# Nanobody edits against a Roseobacteraceae DUF1330 protein

The target is a DUF1330 domain-containing protein from Roseobacteraceae, and the sequence used may cover just one of its domains. The site spans a helical surface, a strand and loops near the C-terminus.

Target sequence: MVFRVTVHLWQTPGAARAFRQFEDQAMEIMRGYGAEITVEVPEGAEVPDEIHHLTFPSPAEFTAYRLDHRLQDLAPLREQGVQKTALFWPDGPPEA

The binder is a 112-residue nanobody. Numbering runs sequentially along each chain and follows no antibody scheme.

Starting binder: EVQLVESGGGLVQAGGSLRLSCVASGINIRNNSMAWYRQPPGNERDWVATIFFGSTSYADSVKGRFTVSRDNAKNTLYLQMNSLEPEDTATYYCWDNEEMIWGQGTLVTVSS

Predicted complex (target, then binder):
Amino acid sequence: MVFRVTVHLWQTPGAARAFRQFEDQAMEIMRGYGAEITVEVPEGAEVPDEIHHLTFPSPAEFTAYRLDHRLQDLAPLREQGVQKTALFWPDGPPEA
Amino acid sequence: EVQLVESGGGLVQAGGSLRLSCVASGINIRNNSMAWYRQPPGNERDWVATIFFGSTSYADSVKGRFTVSRDNAKNTLYLQMNSLEPEDTATYYCWDNEEMIWGQGTLVTVSS
């Protein structure tokens, strides 16, 4: 059974390099947990800069990703490049 | 407006214990990835512990000694610190990973 997560991401203004560097490293860690990733770049006013559609093998792999030490160590880069995120749960939250 | 306010820091002797609190306002922290970081004097901010829903993870240097938890009814994140060592001396910061906001920090000093 797969577990889907949708992430809306807003880039810090002027910080495109840091945003991409963080996201590339985070995506590499996610793939180690079996994630498949589709990136959407919406156009328009008041939309996120990117929408990521994540599919993990199960909620456990997603939760392990979110707790991974390597992701935590990327916090300075994430803070530089990411203004905020919002998570959506097509299949319900991981503890549903 | 979202705010995180840490408290509970202070001076403690090696081997002692402290519990830090981080009270959140303007958001419900239940569903967010929340973390503790620390900044030793003259050094960069280091990750300490993360909680996401009911699951936790810890930096190797604090495993078995520190426990992160949260009380959803009080909208409060905790860090229980046991068997403190002088190397644990730092300003401790609460972090909300979704809102991308830090608390102001609380100083912990561990004397030998």
């Amino acid at each position: 059974m797969v577990f889907r997560v949708t992430v809306h991401l807003w880039q810090t203004p002027g910080a495109a390099r840091a945003f991409r560097q963080f996201e590339d490293q985070a995506m590499e860690i996610m793939r180690g947990y079996g994630a498949e990733i589709t990136v959407e770049v919406p156009e328009g006013a008041e939309v996120p800069d990117e929408i990521h559609h994540l599919t993990f093998p199960s909620p456990a792999e997603f939760t392990a990703y979110r707790l991974d030490h390597r992701l935590q160590d990327l916090a300075p880069l994430r803070e530089q490049g990411v203004q905020k995120t919002a998570l959506f749960w097509p299949d319900g939250p991981p503890e549903a | 407006e979202v705010q995180l306010v840490e408290s509970g820091g202070g001076l403690v002797q090696a081997g002692g214990s402290l519990r830090l609190s981080c009270v959140a306002s303007g958001i419900n922290i239940r569903n967010n990835s929340m973390a503790w970081y620390r900044q030793p004097p003259g050094n960069e901010r280091d990750w300490v512990a993360t909680i996401f829903f009911g699951s936790t993870s810890y930096a190797d240097s604090v495993k078995g000694r520190f426990t992160v938890s949260r009380d959803n009814a009080k909208n409060t994140l905790y860090l229980q610190m046991n068997s403190l060592e002088p190397e644990d001396t730092a300003t401790y910061y609460c972090w909300d990973n979704e809102e991308m906001i830090w608390g102001q920090g609380t100083l912990v000093t561990v004397s030998s």

All structures and binding effects here are calculated, and only experiments could confirm them. Each mutant is built from and compared with the baseline, the best design up to that point.

## T50L and E98R

Binder Thr50 in CDR2 lies against target Leu67 and hydrogen-bonds to Gln72. Binder Glu98 in CDR3 forms a salt bridge with target Arg66, bonds to Thr85 and touches Leu87. With both edits, predicted affinity decreases sharply, and no reliable pose emerges. Leucine lacks the hydroxyl and arginine probably repels target Arg66, so either could be responsible.

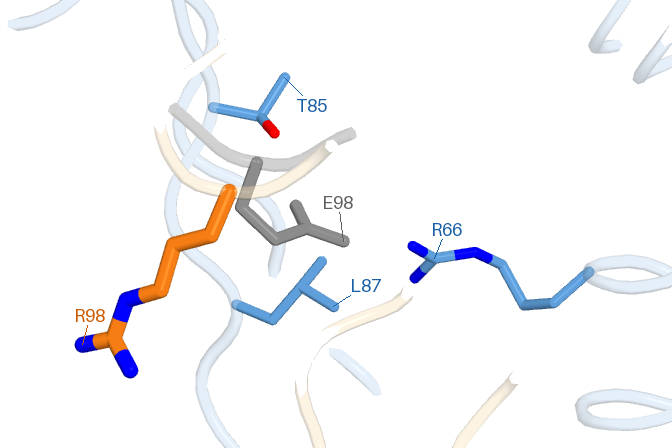
E98R overlaid on the baseline pose near target Arg66, Thr85 and Leu87, with the old side chain gray, the new one orange and target residues blue. These views use one predicted model apiece and draw its polar contacts as dashes; some don't hold up in repeat predictions, and the text doesn't count them.

## S33Y and T56P

Binder Ser33 in CDR1 grazes target Arg66, and binder Thr56 in CDR2 grazes target Leu67. The mutant comes out far behind in the prediction, with its placement uncertain. Tyrosine may be too bulky, or proline may distort CDR2.

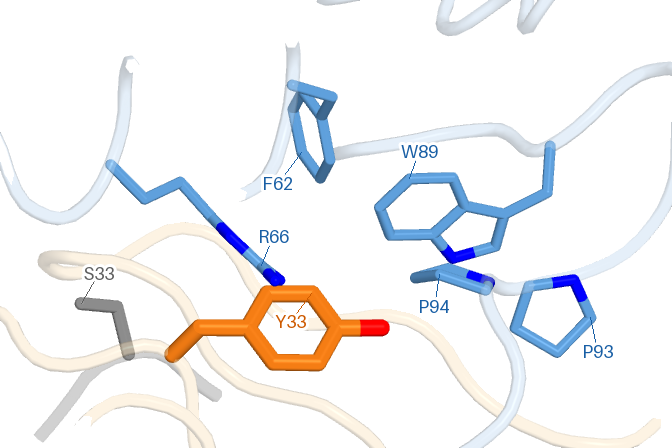
S33Y with target Phe62, Arg66, Trp89 and Pro94.

## T50Y and E98P

These edits replace binder Thr50, which bonds to target Gln72, and binder Glu98, which holds target Arg66 and Thr85. Predicted affinity decreases steeply, and the complex has no dependable model. Proline has neither a negative charge nor a backbone NH, while tyrosine may crowd the helices.

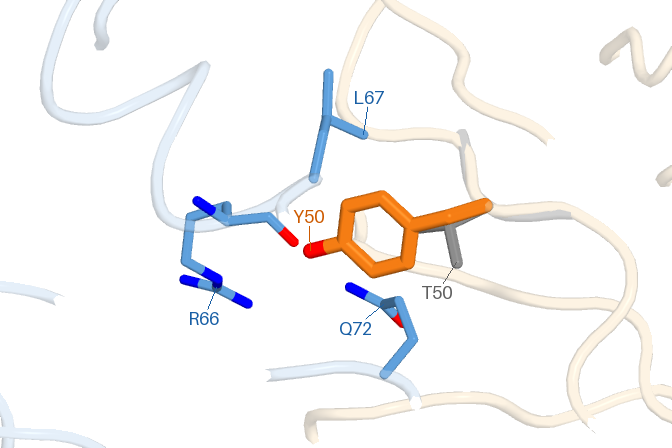
T50Y overlaid on the baseline pose beside target Arg66, Leu67 and Gln72.

## S55I

Binder Ser55 in CDR2 only brushes target Thr63, Leu67 and Glu95. The mutant scores below the baseline in the prediction. Isoleucine settles against Thr63 and Leu67, but contacts elsewhere disappear, including a hydrogen bond from binder Asn97 to target Arg78. The added bulk may nudge the binder out of register.

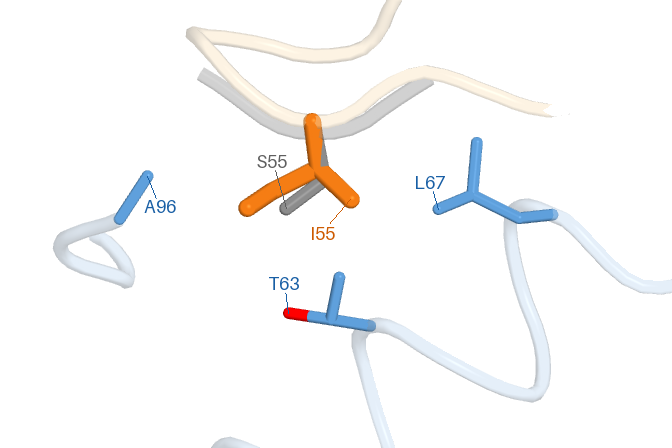
S55I with target Thr63, Leu67 and Ala96.

## F52R

Binder Phe52 in CDR2 rests among target Phe62, Thr63, Arg66 and Pro94. Arginine here brings a large decrease in predicted affinity and leaves the pose unresolved. A positive charge probably suits neither this largely nonpolar patch nor the neighboring target Arg66.

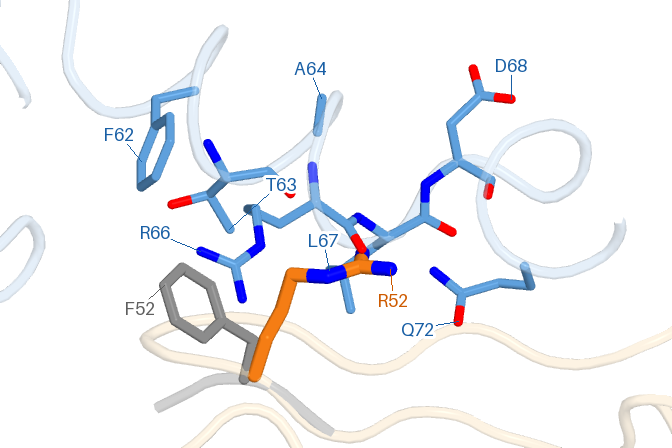
F52R overlaid on the baseline pose among target Phe62, Thr63, Arg66 and Leu67.

## F52W and S55Y

Larger aromatics replace binder Phe52, in the patch around target Phe62, and binder Ser55, which skims target Thr63, Leu67 and Glu95. The pair comes out behind in the prediction. Tryptophan keeps the old partners, and tyrosine contacts Thr63 and Leu67 and bonds to the Glu95 backbone. Binder Glu98 loses target Leu87, as it does with S55I, so bulk in CDR2 may disturb CDR3.

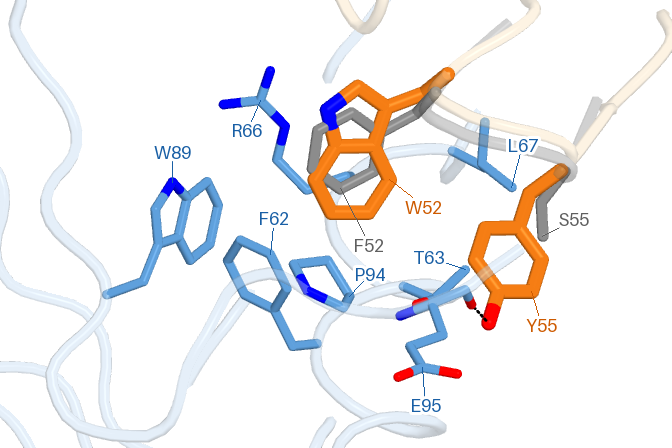
F52W and S55Y with target Phe62, Thr63, Leu67 and Glu95.

## F53H and W95D

Binder Phe53 in CDR2 covers target Trp89, Pro93, Pro94 and Glu95, while binder Trp95 in CDR3 lightly touches target Arg78 and Glu79. In the prediction this mutant scores far below the baseline, with no settled pose. Both edits remove nonpolar surface, and aspartate may also repel target Glu79.

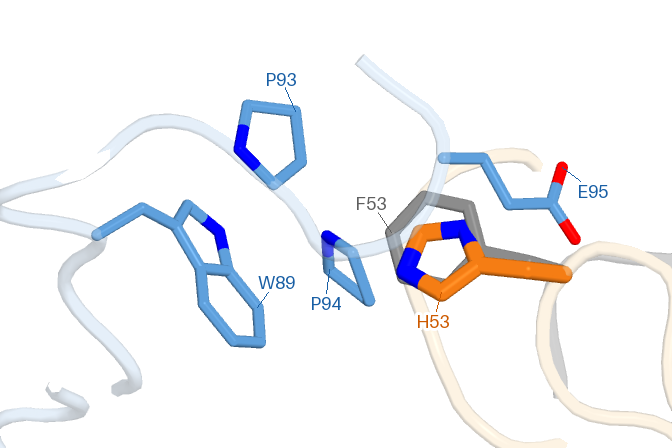
F53H overlaid on the baseline pose beside target Trp89, Pro93, Pro94 and Glu95.

## E98D

This edit shortens binder Glu98, the partner of target Arg66, Thr85 and Leu87, by one methylene. Predicted affinity increases substantially, and the mutant becomes the baseline. Aspartate keeps the salt bridge but loses the Thr85 and Leu87 contacts in this model, while binder Tyr37 gains packing against target Gln72. The contacts alone do not explain the gain, though a shorter side chain may hold the charge in place at less cost in flexibility.

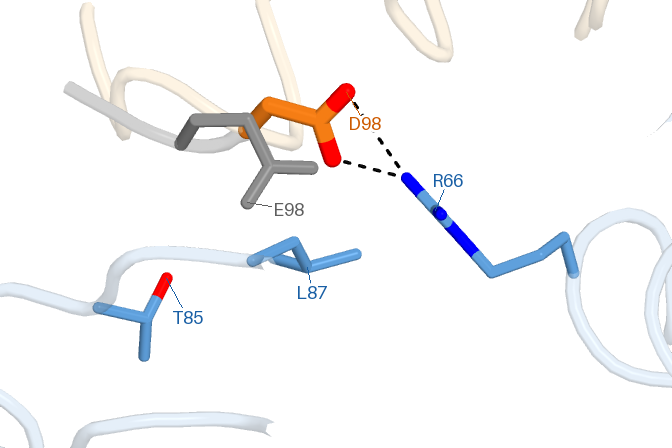
E98D with target Arg66, Thr85 and Leu87.

## F52L

Binder Phe52 now touches target Phe62, Thr63, Arg66, Leu67 and Pro94. With leucine, the design falls far behind in the prediction. Only Thr63 and Arg66 remain in contact, which suggests that the patch needs the reach of a flat ring as well as nonpolar character.

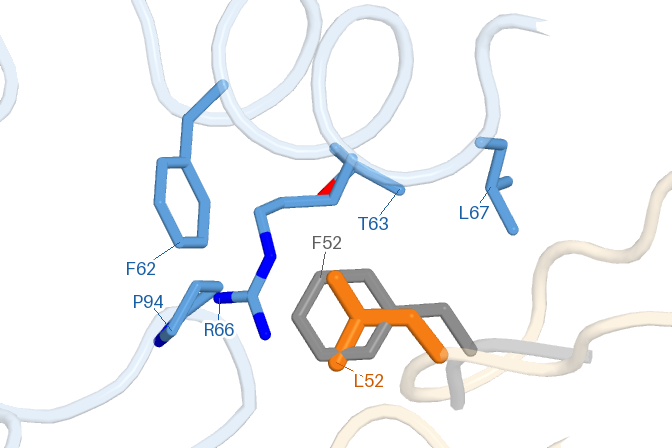
F52L with target Phe62, Thr63, Arg66, Leu67 and Pro94.

## S33Q and F52D

Binder Ser33 sits at the edge of target Arg66, and binder Phe52 fills the adjoining patch. Predicted affinity decreases greatly, and no trustworthy pose is found. Losing the ring could suffice, as it does with F52L, although glutamine may contribute.

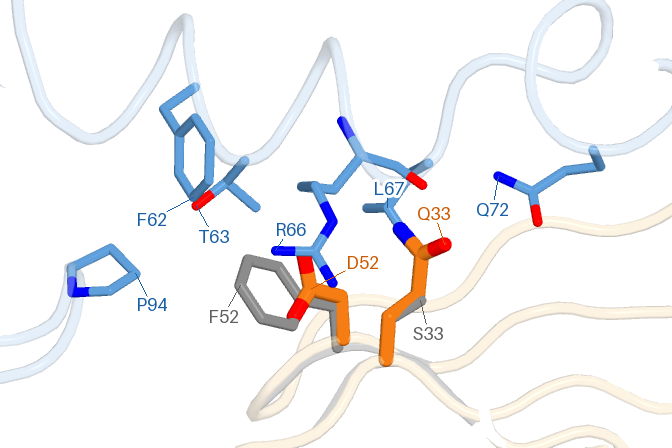
F52D and S33Q overlaid on the baseline pose near target Phe62, Arg66 and Pro94.

## F53Y and N97Y

Binder Phe53 lies on target Pro94 and Glu95, and binder Asn97 in CDR3 hydrogen-bonds to target Arg78. The mutant scores well below the baseline in the prediction and adopts a different pose. Binder Tyr53 moves to target Phe22, Leu71 and Arg78, while binder Tyr97 reaches target Pro94. The two positions roughly trade partners, perhaps because the original arrangement cannot accommodate both tyrosines.

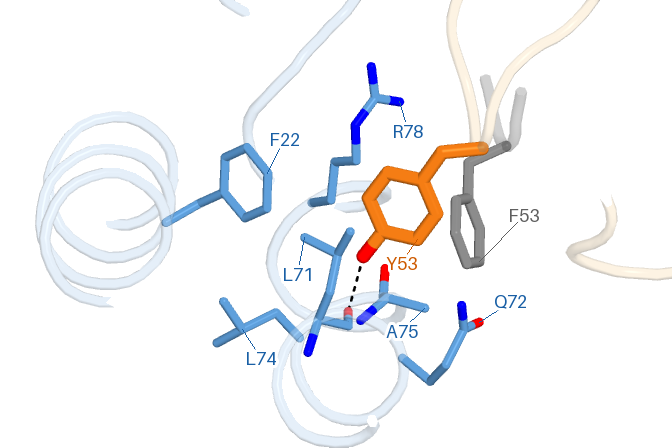
F53Y near target Phe22, Leu71 and Arg78, with the baseline binder overlaid on the mutant's pose.

## G54R and M100V

Binder Gly54 in CDR2 bonds through its backbone to target Glu95, and binder Met100 in CDR3 contacts target Arg78 and Val82. The mutant comes out ahead in the prediction, and both edits carry forward. Arginine rests on target Ala96, while valine keeps the methionine's partners and adds Glu79, Gln83 and Lys84. Binder Trp95 also gains target Ala75 and Glu79. Compact valine may let CDR3 sit closer, but neither edit is tested alone.

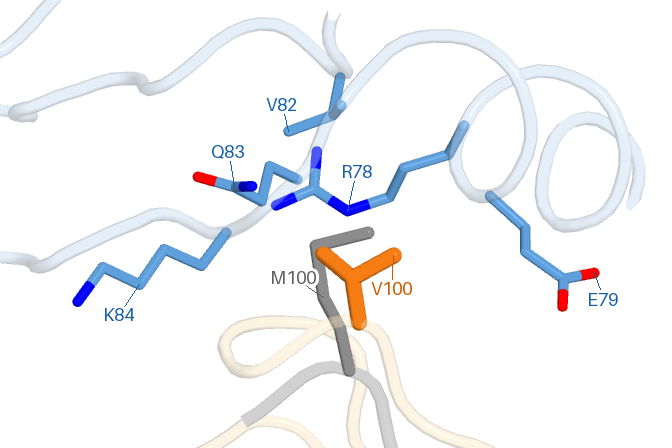
M100V with target Arg78, Glu79, Val82, Gln83 and Lys84.

## R54I and S57W

Binder Arg54 touches target Ala96, and binder Ser57 in CDR2 hydrogen-bonds to the backbone of target Leu67. A large decrease in predicted affinity follows, with no clear placement. Tryptophan removes the hydroxyl and may collide with the helix, though isoleucine could also strain the loop.

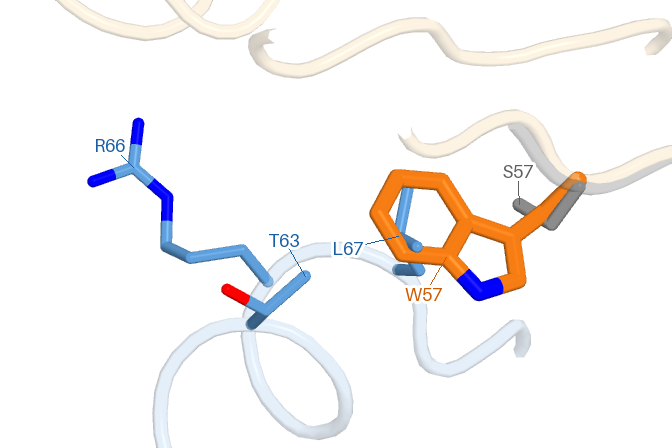
S57W overlaid on the baseline pose beside target Thr63, Arg66 and Leu67.

## D98E and V100Y

In this baseline, binder Asp98 pairs with target Arg66 and makes backbone bonds to Thr85, while binder Val100 nestles between target Arg78 and Lys84. The mutant lands far behind in the prediction. Glutamate keeps the salt bridge but loses the backbone pairing, and tyrosine bonds to target Arg78 but gives up Gln83 and Lys84. Together, the longer side chains may hold CDR3 away from the strand.

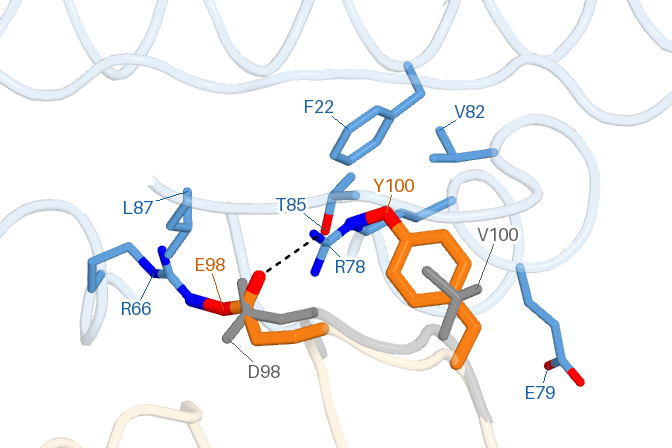
V100Y and D98E with target Arg66, Arg78, Val82 and Thr85.

## N97D

Binder Asn97 lies against target Arg78 and bonds to it through the backbone. Predicted affinity decreases markedly. The pose shifts, aspartate only grazes target Arg66 and Leu87, and binder Val100 loses target Val82, Gln83 and Lys84. An acid might seem a natural partner for Arg78, but this position appears to favor the neutral amide.

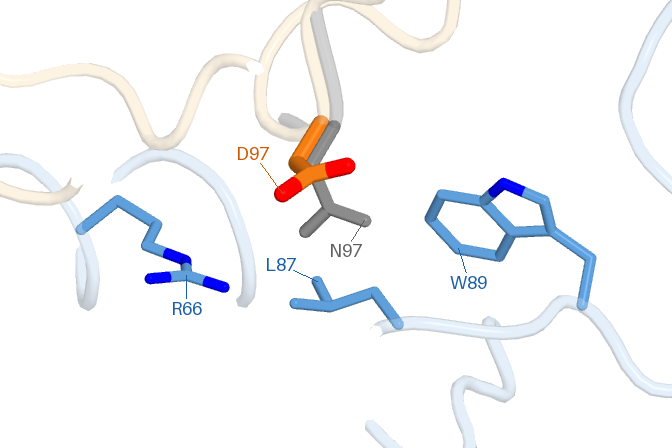
N97D near target Arg66, Leu87 and Trp89, with the baseline binder overlaid on the mutant's pose.

## F53Y and R54L

Binder Phe53 contacts target Pro93 and Pro94, and binder Arg54 contacts target Ala96. This pair scores below the baseline in the prediction. Tyrosine keeps both prolines and adds Glu95, whereas leucine loses Ala96 and only skims Glu95. Removing a positive charge near the acidic tail may matter, but the edits are not separated.

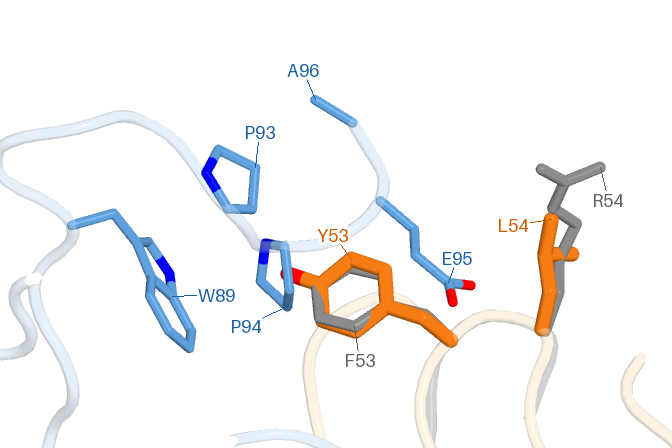
F53Y and R54L with target Pro93, Pro94, Glu95 and Ala96.

## S33A and Y58S

Binder Ser33 has marginal contact with target Arg66, and binder Tyr58 in CDR2 has no consistent contact with the target. Predicted affinity increases, and both edits join the baseline. Alanine still just brushes Arg66 and serine gains no steady partner, so the contacts leave the improvement unexplained.

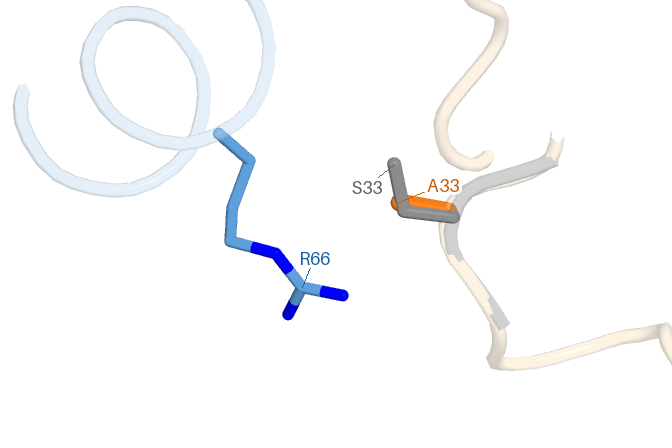
S33A beside target Arg66.

## A33S and N97E

These edits return serine to binder position 33, beside target Arg66, and replace binder Asn97, which hydrogen-bonds to target Arg78. The mutant comes out far behind in the prediction and has no reliable pose. Earlier baselines dock with serine, so glutamate is the likelier cause, consistent with N97D.

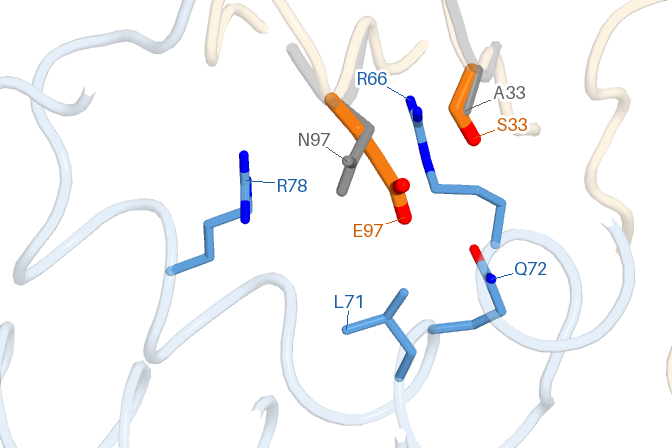
N97E and A33S overlaid on the baseline pose near target Arg66, Gln72 and Arg78.

## F53R

Binder Phe53 lies over target Pro93, Pro94 and Glu95. With arginine, predicted affinity decreases sharply. The new side chain leaves that loop and only grazes target Gln83. Attraction to Glu95 apparently cannot replace a ring stacked against the prolines.

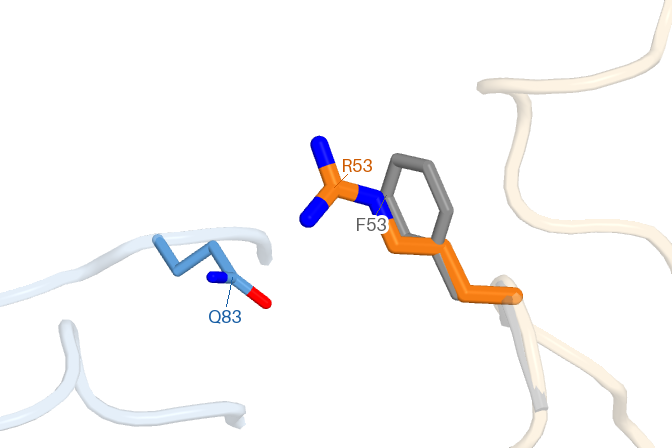
F53R near target Gln83, with the baseline binder overlaid on the mutant's pose.

## The best design and what the target favors

The best design carries S33A, G54R, Y58S, E98D and M100V. It comes out far ahead of the starting binder in the prediction, with a confidently modelled interface.

Final binder: EVQLVESGGGLVQAGGSLRLSCVASGINIRNNAMAWYRQPPGNERDWVATIFFRSTSSADSVKGRFTVSRDNAKNTLYLQMNSLEPEDTATYYCWDNDEVIWGQGTLVTVSS

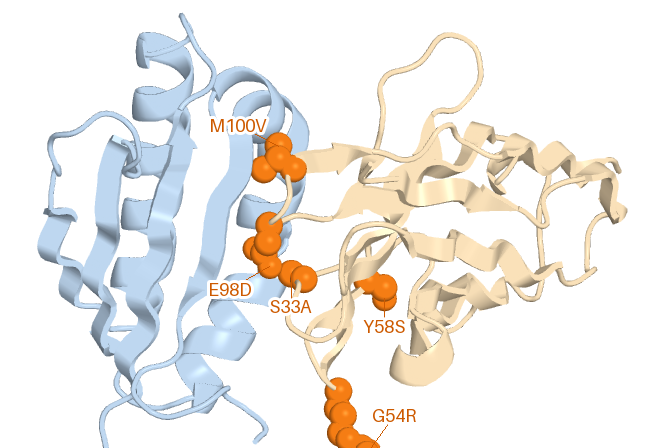
The final complex, with the target pale blue, the binder pale orange and side chains that differ from the start as orange spheres.

In CDR2, the predictions favor phenylalanine at binder position 52, against target Phe62, Thr63, Arg66 and Pro94, and at 53, over target Pro93 to Glu95. Small hydroxyl residues at binder positions 50 and 57 bond to target Gln72 and the Leu67 backbone, though they are only tested in paired edits. Binder framework residues Tyr37, Trp47 and Trp102, never edited, cover the helical surface from target His69 to Glu79.

In CDR3, the predictions favor a short acid at binder position 98 for target Arg66, neutral asparagine at 97 for target Arg78, and compact valine at 100 beside the strand. Binder Trp95 adds contact with target Ala75, Arg78 and Glu79. Valine 100, Arg54, Ala33 and Ser58 all enter the binder in pairs, so their individual value is uncertain.

The predictions disfavor losing the ring at binder position 52 or 53, placing an acid at 97, and adding bulk at 55, even where that bulk makes new contacts.